# Varying a nanobody against thioredoxin-like protein slr0233

Target, thioredoxin-like protein slr0233: MAVKKQFANFAEMLAGSPKPVLVDFYATWCGPCQMMAPILEQVGSHLRQQIQVVKIDTDKYPAIATQYQIQSLPTLVLFKQGQPVHRMEGVQQAAQLIQQLQVFV

Starting nanobody: QVQLQESGGGLVQAGGSLRLSCAASGFISSIRMEGWYRQAPGKEREFVAAITSSGITKYADSVKGRFTISRDNAKNTVYLQMNSLKPEDTAVYYCAAFVIIGSPFYDYWGQGTQVTVSS

Folding the sequences together gives this model.
Amino acid sequence: MAVKKQFANFAEMLAGSPKPVLVDFYATWCGPCQMMAPILEQVGSHLRQQIQVVKIDTDKYPAIATQYQIQSLPTLVLFKQGQPVHRMEGVQQAAQLIQQLQVFV
Amino acid sequence: QVQLQESGGGLVQAGGSLRLSCAASGFISSIRMEGWYRQAPGKEREFVAAITSSGITKYADSVKGRFTISRDNAKNTVYLQMNSLKPEDTAVYYCAAFVIIGSPFYDYWGQGTQVTVSS
């Protein structure tokens, strides 16, 4: 199904969040994406009052991935007020991820 | 885990009005956005209108000024008020809900309700 017009709706959904939203673009076949799962749990716990973590399965929602030009997995994108403000590709270490995110929260 | 039930479709003359309803049940506190989509025969499903849990609304250009989306939180129901209907508005209208449960993102869809606008 073509869902390209849902791009604007996803951004509006994120703009409704009172906190910045860290979106993890992943796929179930992606081994490095699985390495990010415990790291994101650690980051989400550490910053739980400052960010919300959302995970997007790019096979299920390819139009959302295309809108944000996701060409490698995993890719993390931080949104504030529905706008992408920071992008991190590949597996990230928890401490570095927290330091980068704290600049924006 | 979220169920959506549309109602209010039917046959109406061009220039007329209809109000669609979408009642939500299940894990409704996890809904972040609800919307209306439509699909005419032989065409792709297209976006019509959406409302976020915080009240932000968005409309397709083809319906701006004619359609209004609203939400009654007490009834867990989203409405689409459709005015000045045209034959090109004829379609099956689907309600959708977009939810975050924990961290994963999910969508849920209703079965659709037929709207037919005669000239």
């Amino acid at each position: 199904m073509a869902v390209k017009k849902q791009f604007a709706n996803f951004a509006e959904m994120l703009a409704g969040s009172p906190k910045p939203v860290l979106v993890d673009f992943y796929a179930t076949w992606c081994g490095p994406c699985q390495m990010m799962a415990p790291i994101l749990e650690q980051v989400g716990s550490h910053l739980r009052q400052q960010i919300q973590v959302v995970k997007i399965d790019t096979d299920k929602y390819p139009a959302i991935a295309t809108q944000y030009q996701i060409q490698s997995l995993p890719t993390l994108v931080l949104f504030k007020q529905g706008q992408p403000v920071h992008r991190m590709e590949g597996v990230q270490q928890a401490a570095q991820l927290i330091q980068q995110l704290q600049v924006f929260v | 885990q979220v169920q959506l039930q549309e109602s209010g479709g039917g046959l109406v003359q061009a220039g007329g009005s209809l109000r669609l309803s979408c009642a939500a049940s299940g894990f409704i506190s996890s809904i972040r956005m609800e919307g209306w989509y439509r699909q005419a025969p032989g065409k792709e499903r297209e976006f019509v209108a959406a409302i976020t849990s915080s009240g932000i609304t968005k409309y397709a250009d083809s319906v701006k000024g004619r359609f209004t989306i609203s939400r009654d939180n007490a009834k867990n129901t989203v409405y689409l008020q459709m005015n000045s209907l045209k034959p090109e508005d004829t379609a099956v209208y689907y309600c959708a809900a977009f939810v975050i449960i924990g961290s994963p993102f999910y969508d849920y869809w209703g079965q659709g309700t037929q709207v037919t606008v005669s000239s």

The site combines a helical stretch of the target around Met13, a strand containing Val54 and Lys55, and a loop carrying Lys60 and Tyr61. The nanobody's CDR1 and CDR2 loops face the helix, while CDR3 pairs with the strand and reaches Tyr61. Residues are numbered sequentially along each chain, with no antibody scheme.

All structures and outcomes here are computed estimates that experiments would have to confirm. Each design adds one mutation to the incumbent, the best design so far.

## Aspartate in place of Tyr106

Tyr106, in CDR3, only grazes target Lys60 and Tyr61. What does a short acidic side chain do here?

Prediction: The design ranks worse, and the starting nanobody remains the incumbent. No reliable binding pose emerges, so contacts cannot explain the result.

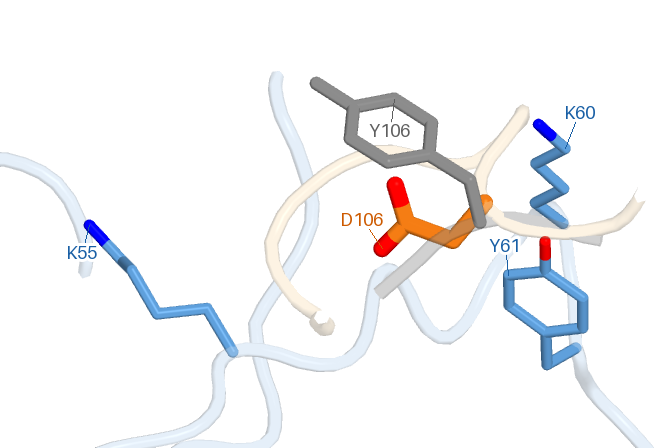
Aspartate (orange) in place of Tyr106 (gray), laid onto the earlier pose, with target Lys55, Lys60 and Tyr61 in blue. The close-ups each come from a single predicted structure, whose polar contacts are dashed; only those that persist from model to model count as bonds in the text.

## Asparagine in place of Ser103

Ser103 of CDR3 rests against target Val53 and Lys55, sharing a backbone hydrogen bond with the latter. How does a larger polar residue fare?

Prediction: It scores below the incumbent, so serine stays. The modelled complex is too uncertain to show why.

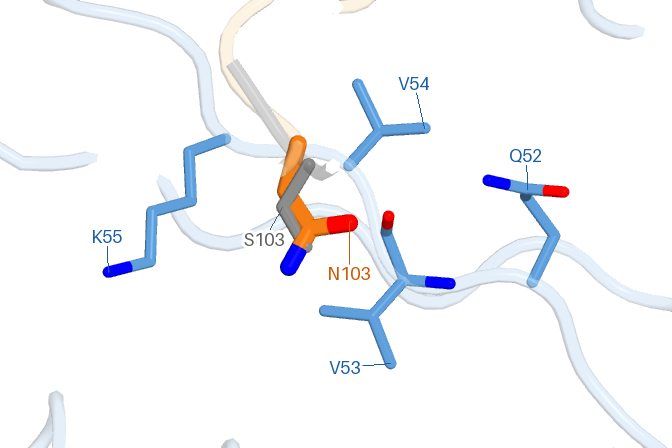
Asparagine in place of Ser103, beside target Gln52 through Lys55.

## Lysine in place of Ile56

The nanobody's Ile56, in CDR2, brushes target Ala15 and Gly16. What happens when it becomes positively charged?

Prediction: The modelled interface improves, and Lys56 is carried forward. The lysine itself only skims target Ala15, but binder Phe98 and Phe105 now meet target Phe7. Binder Lys58 shifts its packing from target Glu12 to Asn9, which loses its hydrogen bond with binder Tyr37. The benefit may therefore be indirect.

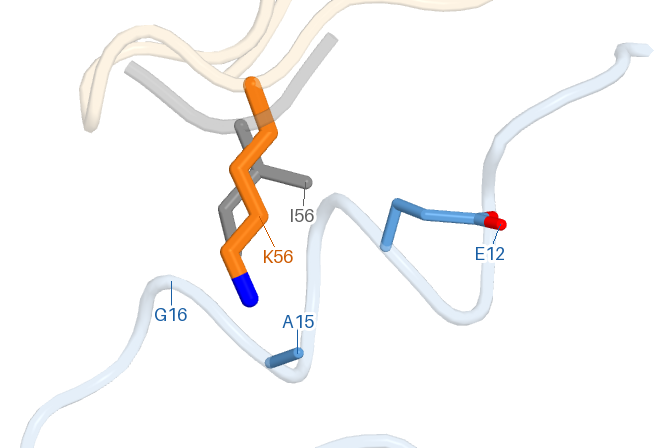
Lysine in place of Ile56, near target Glu12, Ala15 and Gly16.

## Valine in place of Phe98

Phe98, in CDR3, now leans on target Phe7. How does a smaller hydrophobic residue compare?

Prediction: It ranks far worse, with no dependable pose, and Phe98 stays. Valine may be too short to replace the aromatic contact or to support the loop.

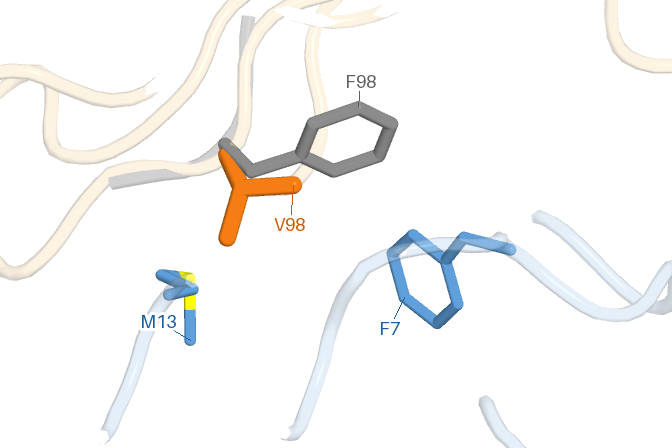
Valine in place of Phe98, laid onto the earlier pose, with target Phe7 and Met13.

## Glutamate in place of Pro104

Pro104 of CDR3 makes only glancing contact with target Lys55. What comes of trading its rigid ring for a flexible acid?

Prediction: This design outperforms the incumbent in silico and replaces it. Glu104 hydrogen-bonds to target Tyr26 and lies against both Tyr26 and Lys55, while binder Lys56 gains a salt bridge to target Glu12. Glutamate's reach and ability to accept hydrogen bonds probably engage a surface that proline leaves unused.

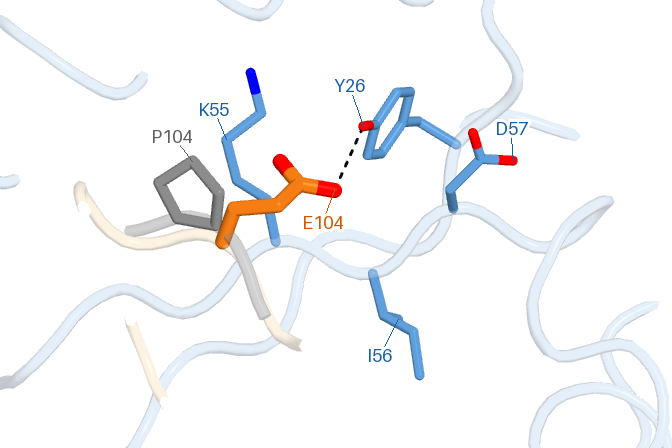
Glutamate in place of Pro104, with target Tyr26, Lys55, Ile56 and Asp57.

## Leucine in place of Ile100

In CDR3, Ile100 spans target Met13 and Val54, linking helix and strand. Does it matter where the side chain branches?

Prediction: Leucine ranks worse and is dropped. It keeps the Val54 contact but loses Met13, and binder Lys56 loses its salt bridge. Since the two residues are equal in size, shape is the likely cause.

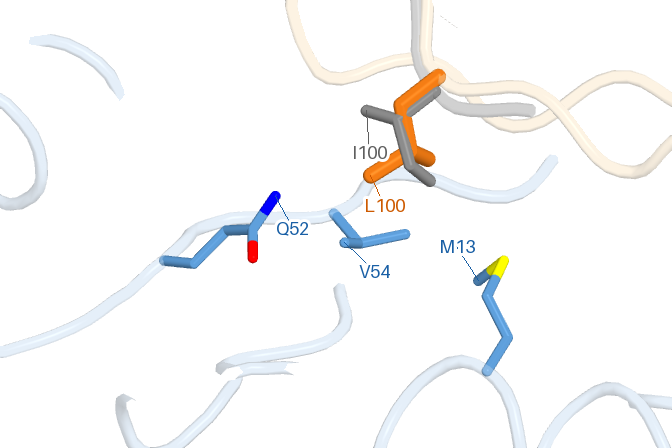
Leucine in place of Ile100, with target Met13, Gln52 and Val54.

## Threonine in place of Arg32

Arg32, in CDR1, lies against target Met13. What is the effect of a short, neutral replacement?

Prediction: The mutation is predicted to be harmful, so arginine remains. Threonine still touches Met13, but binder Met33 loses contact with target Glu12, and binder Phe105 with target Ile64. Other contacts form, leaving the cause unclear.

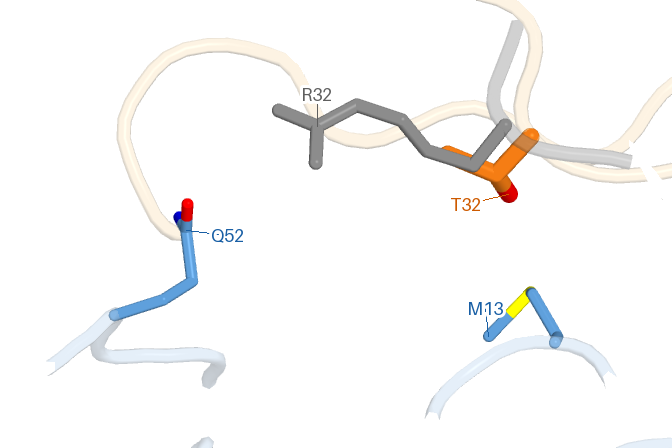
Threonine in place of Arg32, near target Met13 and Gln52.

## Tyrosine in place of Ser103

The incumbent's Ser103 holds target Lys55 backbone to backbone. How is an aromatic ring received here?

Prediction: The design underperforms in silico, and serine is retained. Tyr103 keeps the backbone bond and adds packing with target Glu41, Val53 and Lys55. However, binder Glu104 and Phe105 lose their packing with target Lys55 and Ile64 respectively, and binder Lys56 loses its salt bridge. The ring seems to gain contact at other residues' expense.

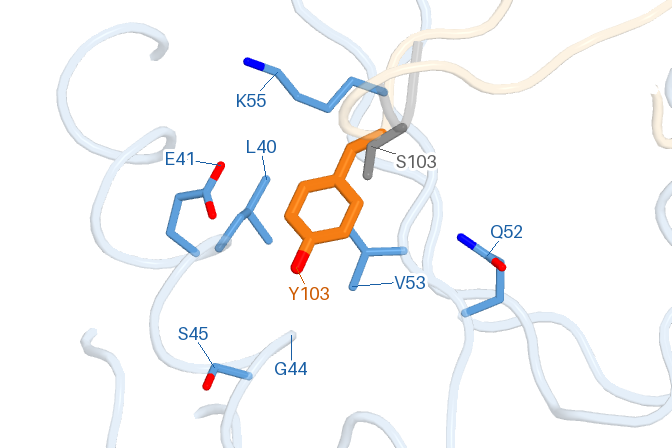
Tyrosine in place of Ser103, with target residues including Glu41, Val53 and Lys55.

## Aspartate in place of Tyr106, alongside Lys56 and Glu104

Binder Tyr106 still scarcely reaches target Lys60 and Tyr61. How does aspartate fare in the present incumbent?

Prediction: It ranks better, and Asp106 is adopted. It forms a salt bridge with target Lys60, a plausible source of the gain. The pose shifts too, bringing binder Met33 onto target Phe7 and breaking the bridge between binder Lys56 and target Glu12. The same mutation ranks worse in the starting nanobody, so its value apparently depends on Lys56, Glu104 or both.

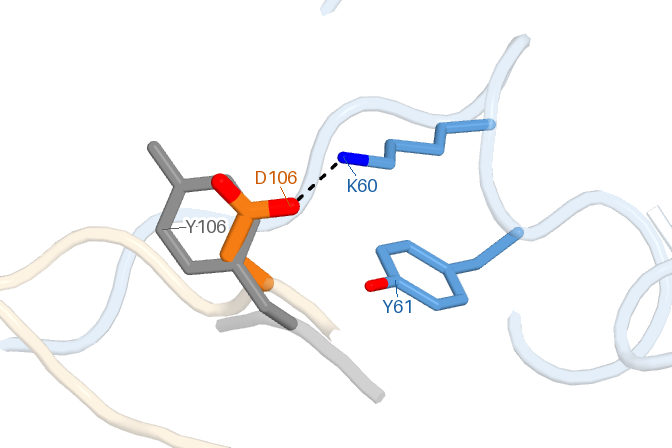
Aspartate in place of Tyr106, with target Lys60 and Tyr61.

## Glutamine in place of Ser103

Binder Ser103 now hydrogen-bonds to the backbone of both target Val53 and Lys55. What does a long amide change?

Prediction: The ranking is essentially unchanged, and the incumbent stands. Gln103 keeps the Lys55 bond, rests on Val53 and Lys55, and hydrogen-bonds to the backbone of target Leu40 instead of Val53. That looks like an even trade, and suggests size alone does not explain the asparagine and tyrosine results.

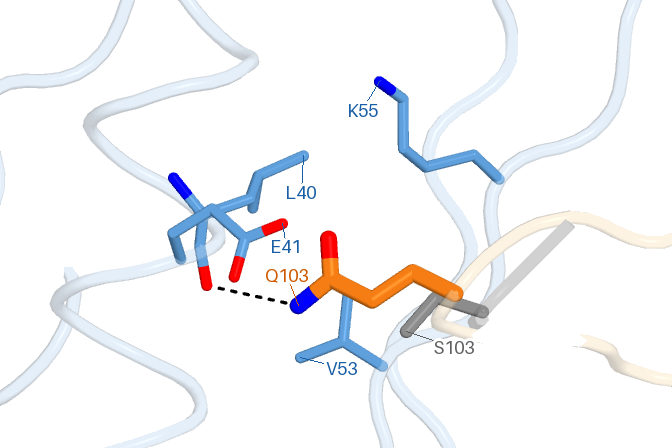
Glutamine in place of Ser103, with target Leu40, Glu41, Val53 and Lys55.

## Glutamine in place of Ile51

Ile51 of CDR2 has no lasting contact with the target. Does a polar residue make a difference?

Prediction: The mutation is predicted to be harmless, but brings no gain and is not kept. Gln51 also makes no steady contact, which may explain the tie. Elsewhere, binder Ile31 takes over from Arg32 against target Met13.

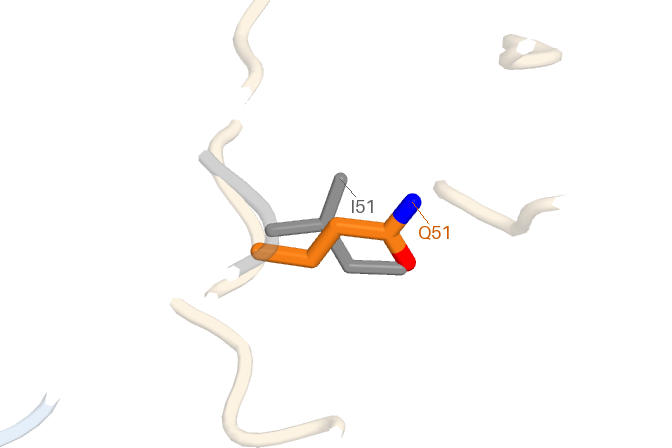
Glutamine in place of Ile51, with no target residue close enough to draw.

## Serine in place of Met33

Met33, in CDR1, covers target Phe7, Asn9 and Met13. What follows from shrinking it to a small hydroxyl side chain?

Prediction: The modelled interface deteriorates, so methionine stays. Ser33 hydrogen-bonds to Asn9, but the pose moves and binder Phe98 and Phe105 both come off target Phe7. The new bond probably cannot make up for methionine's broad nonpolar contact.

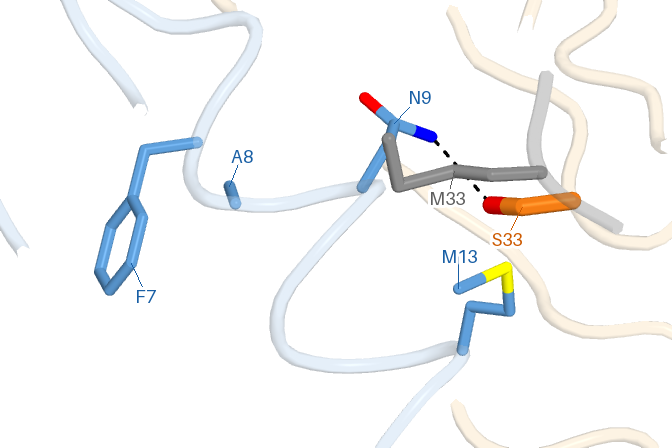
Serine in place of Met33, with target Phe7, Ala8, Asn9 and Met13.

## Asparagine in place of Thr52

In CDR2, Thr52 sits against target Asn9, Glu12 and Met13. How does an amide compare with its hydroxyl?

Prediction: Asparagine scores above threonine and joins the incumbent. It hydrogen-bonds to the backbone of target Glu12, while binder Ile31 settles against target Met13, Ser17 and Gln52. These gains seem to outweigh the losses, which include binder Arg32's contact with Met13.

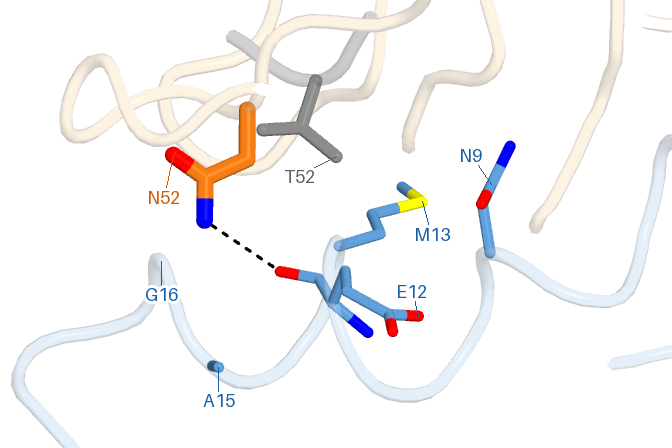
Asparagine in place of Thr52, with target residues including Asn9, Glu12 and Met13.

## Tryptophan in place of Phe105

Phe105 of CDR3 nestles among target Phe10, Met13, Ile56, Tyr61 and Ile64, with a backbone bond to target Lys55. What does this hydrophobic pocket make of a larger ring?

Prediction: The design scores far below the incumbent, which keeps Phe105. Tryptophan retains most of these contacts, exchanging Ile64 for target Asn9, but the pose shifts and binder Ile31 loses its packing. The pocket probably cannot take the extra bulk without displacing the nanobody.

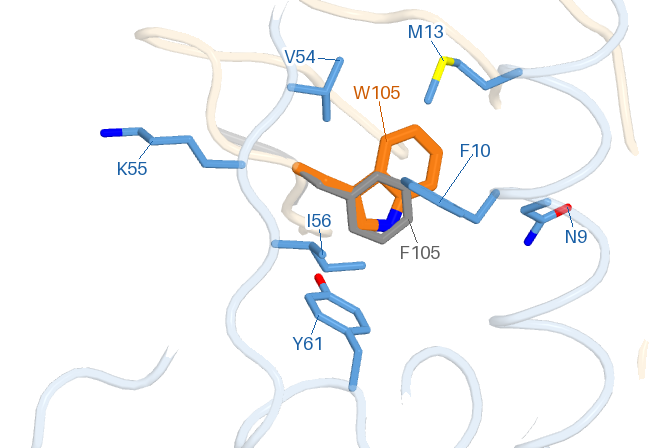
Tryptophan in place of Phe105, with target residues including Phe10, Met13, Ile56 and Tyr61.

## Glutamine in place of Asp107

Asp107, in CDR3, presses against target Tyr61 and hydrogen-bonds to it through both backbone and side chain. How does a longer, neutral residue do?

Prediction: It ranks worse and is set aside. Gln107 keeps the packing and backbone bond but loses the side-chain bond. That is the likely cost, even though binder Asp106 picks up a bond to Tyr61.

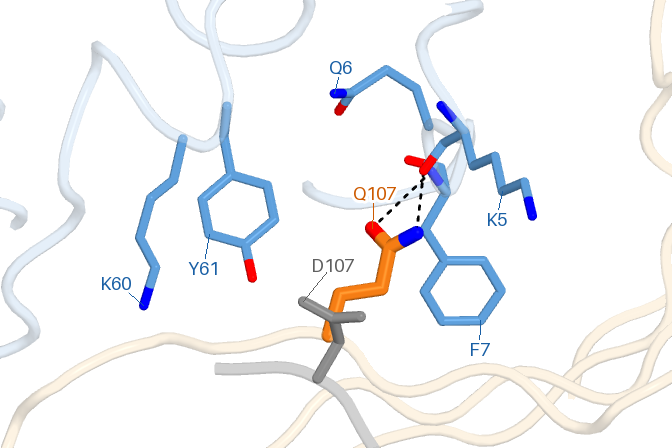
Glutamine in place of Asp107, with target residues including Phe7, Lys60 and Tyr61.

## Arginine in place of Asn52

Binder Asn52 bonds to the backbone of target Glu12. What happens with a long, positive side chain beside that acid?

Prediction: The modelled interface deteriorates sharply, and Asn52 stays. Arginine keeps the backbone bond, adds a salt bridge to Glu12 and touches target Gly16. Yet the pose shifts, pulling binder Ile31 off target Met13, Ser17 and Gln52. Making room for arginine appears to cost more than its charge earns.

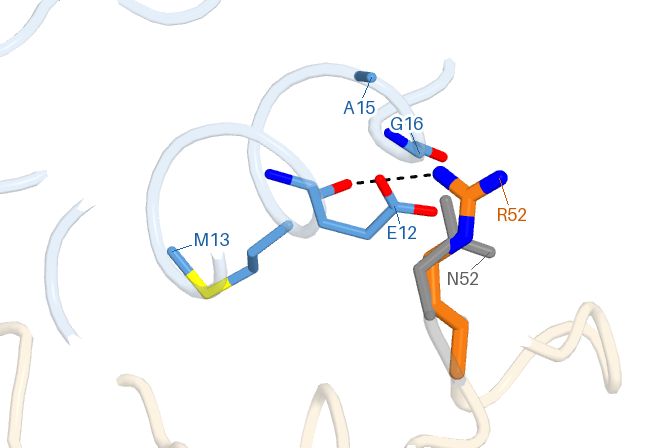
Arginine in place of Asn52, with target Glu12, Met13, Ala15 and Gly16.

## The best design and what the target favors

The last incumbent carries lysine in place of Ile56, glutamate in place of Pro104, aspartate in place of Tyr106 and asparagine in place of Thr52. It ranks far better than the start, and its interface is predicted with confidence.

Final nanobody: QVQLQESGGGLVQAGGSLRLSCAASGFISSIRMEGWYRQAPGKEREFVAAINSSGKTKYADSVKGRFTISRDNAKNTVYLQMNSLKPEDTAVYYCAAFVIIGSEFDDYWGQGTQVTVSS

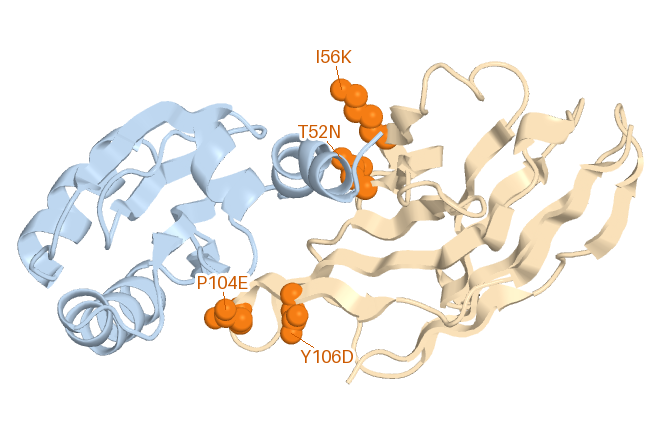
The final complex, with the target pale blue, the nanobody pale orange and side chains that differ from the start as orange spheres.

The predictions favor a closely fitted hydrophobic center: binder Phe105 in the pocket by target Phe10, binder Phe98 against target Phe7, and binder Ile100 and Met33 on target Met13. Binder residues 103 and 105 fasten CDR3 to the backbone of target Lys55, with serine or glutamine acceptable at 103.

Around that center, they favor acids at binder positions 104, 106 and 107, facing target Tyr26, Lys60 and Tyr61 respectively, although Asp106 helps only after the earlier mutations. Near the helix, they prefer binder Asn52, Lys56 and Arg32.

They disfavor smaller side chains at binder positions 33 and 98, leucine at 100, asparagine or tyrosine at 103, and glutamine at 107. Tryptophan at 105 and arginine at 52 are also worth avoiding, since both make attractive local contacts in the model while unsettling the wider fit.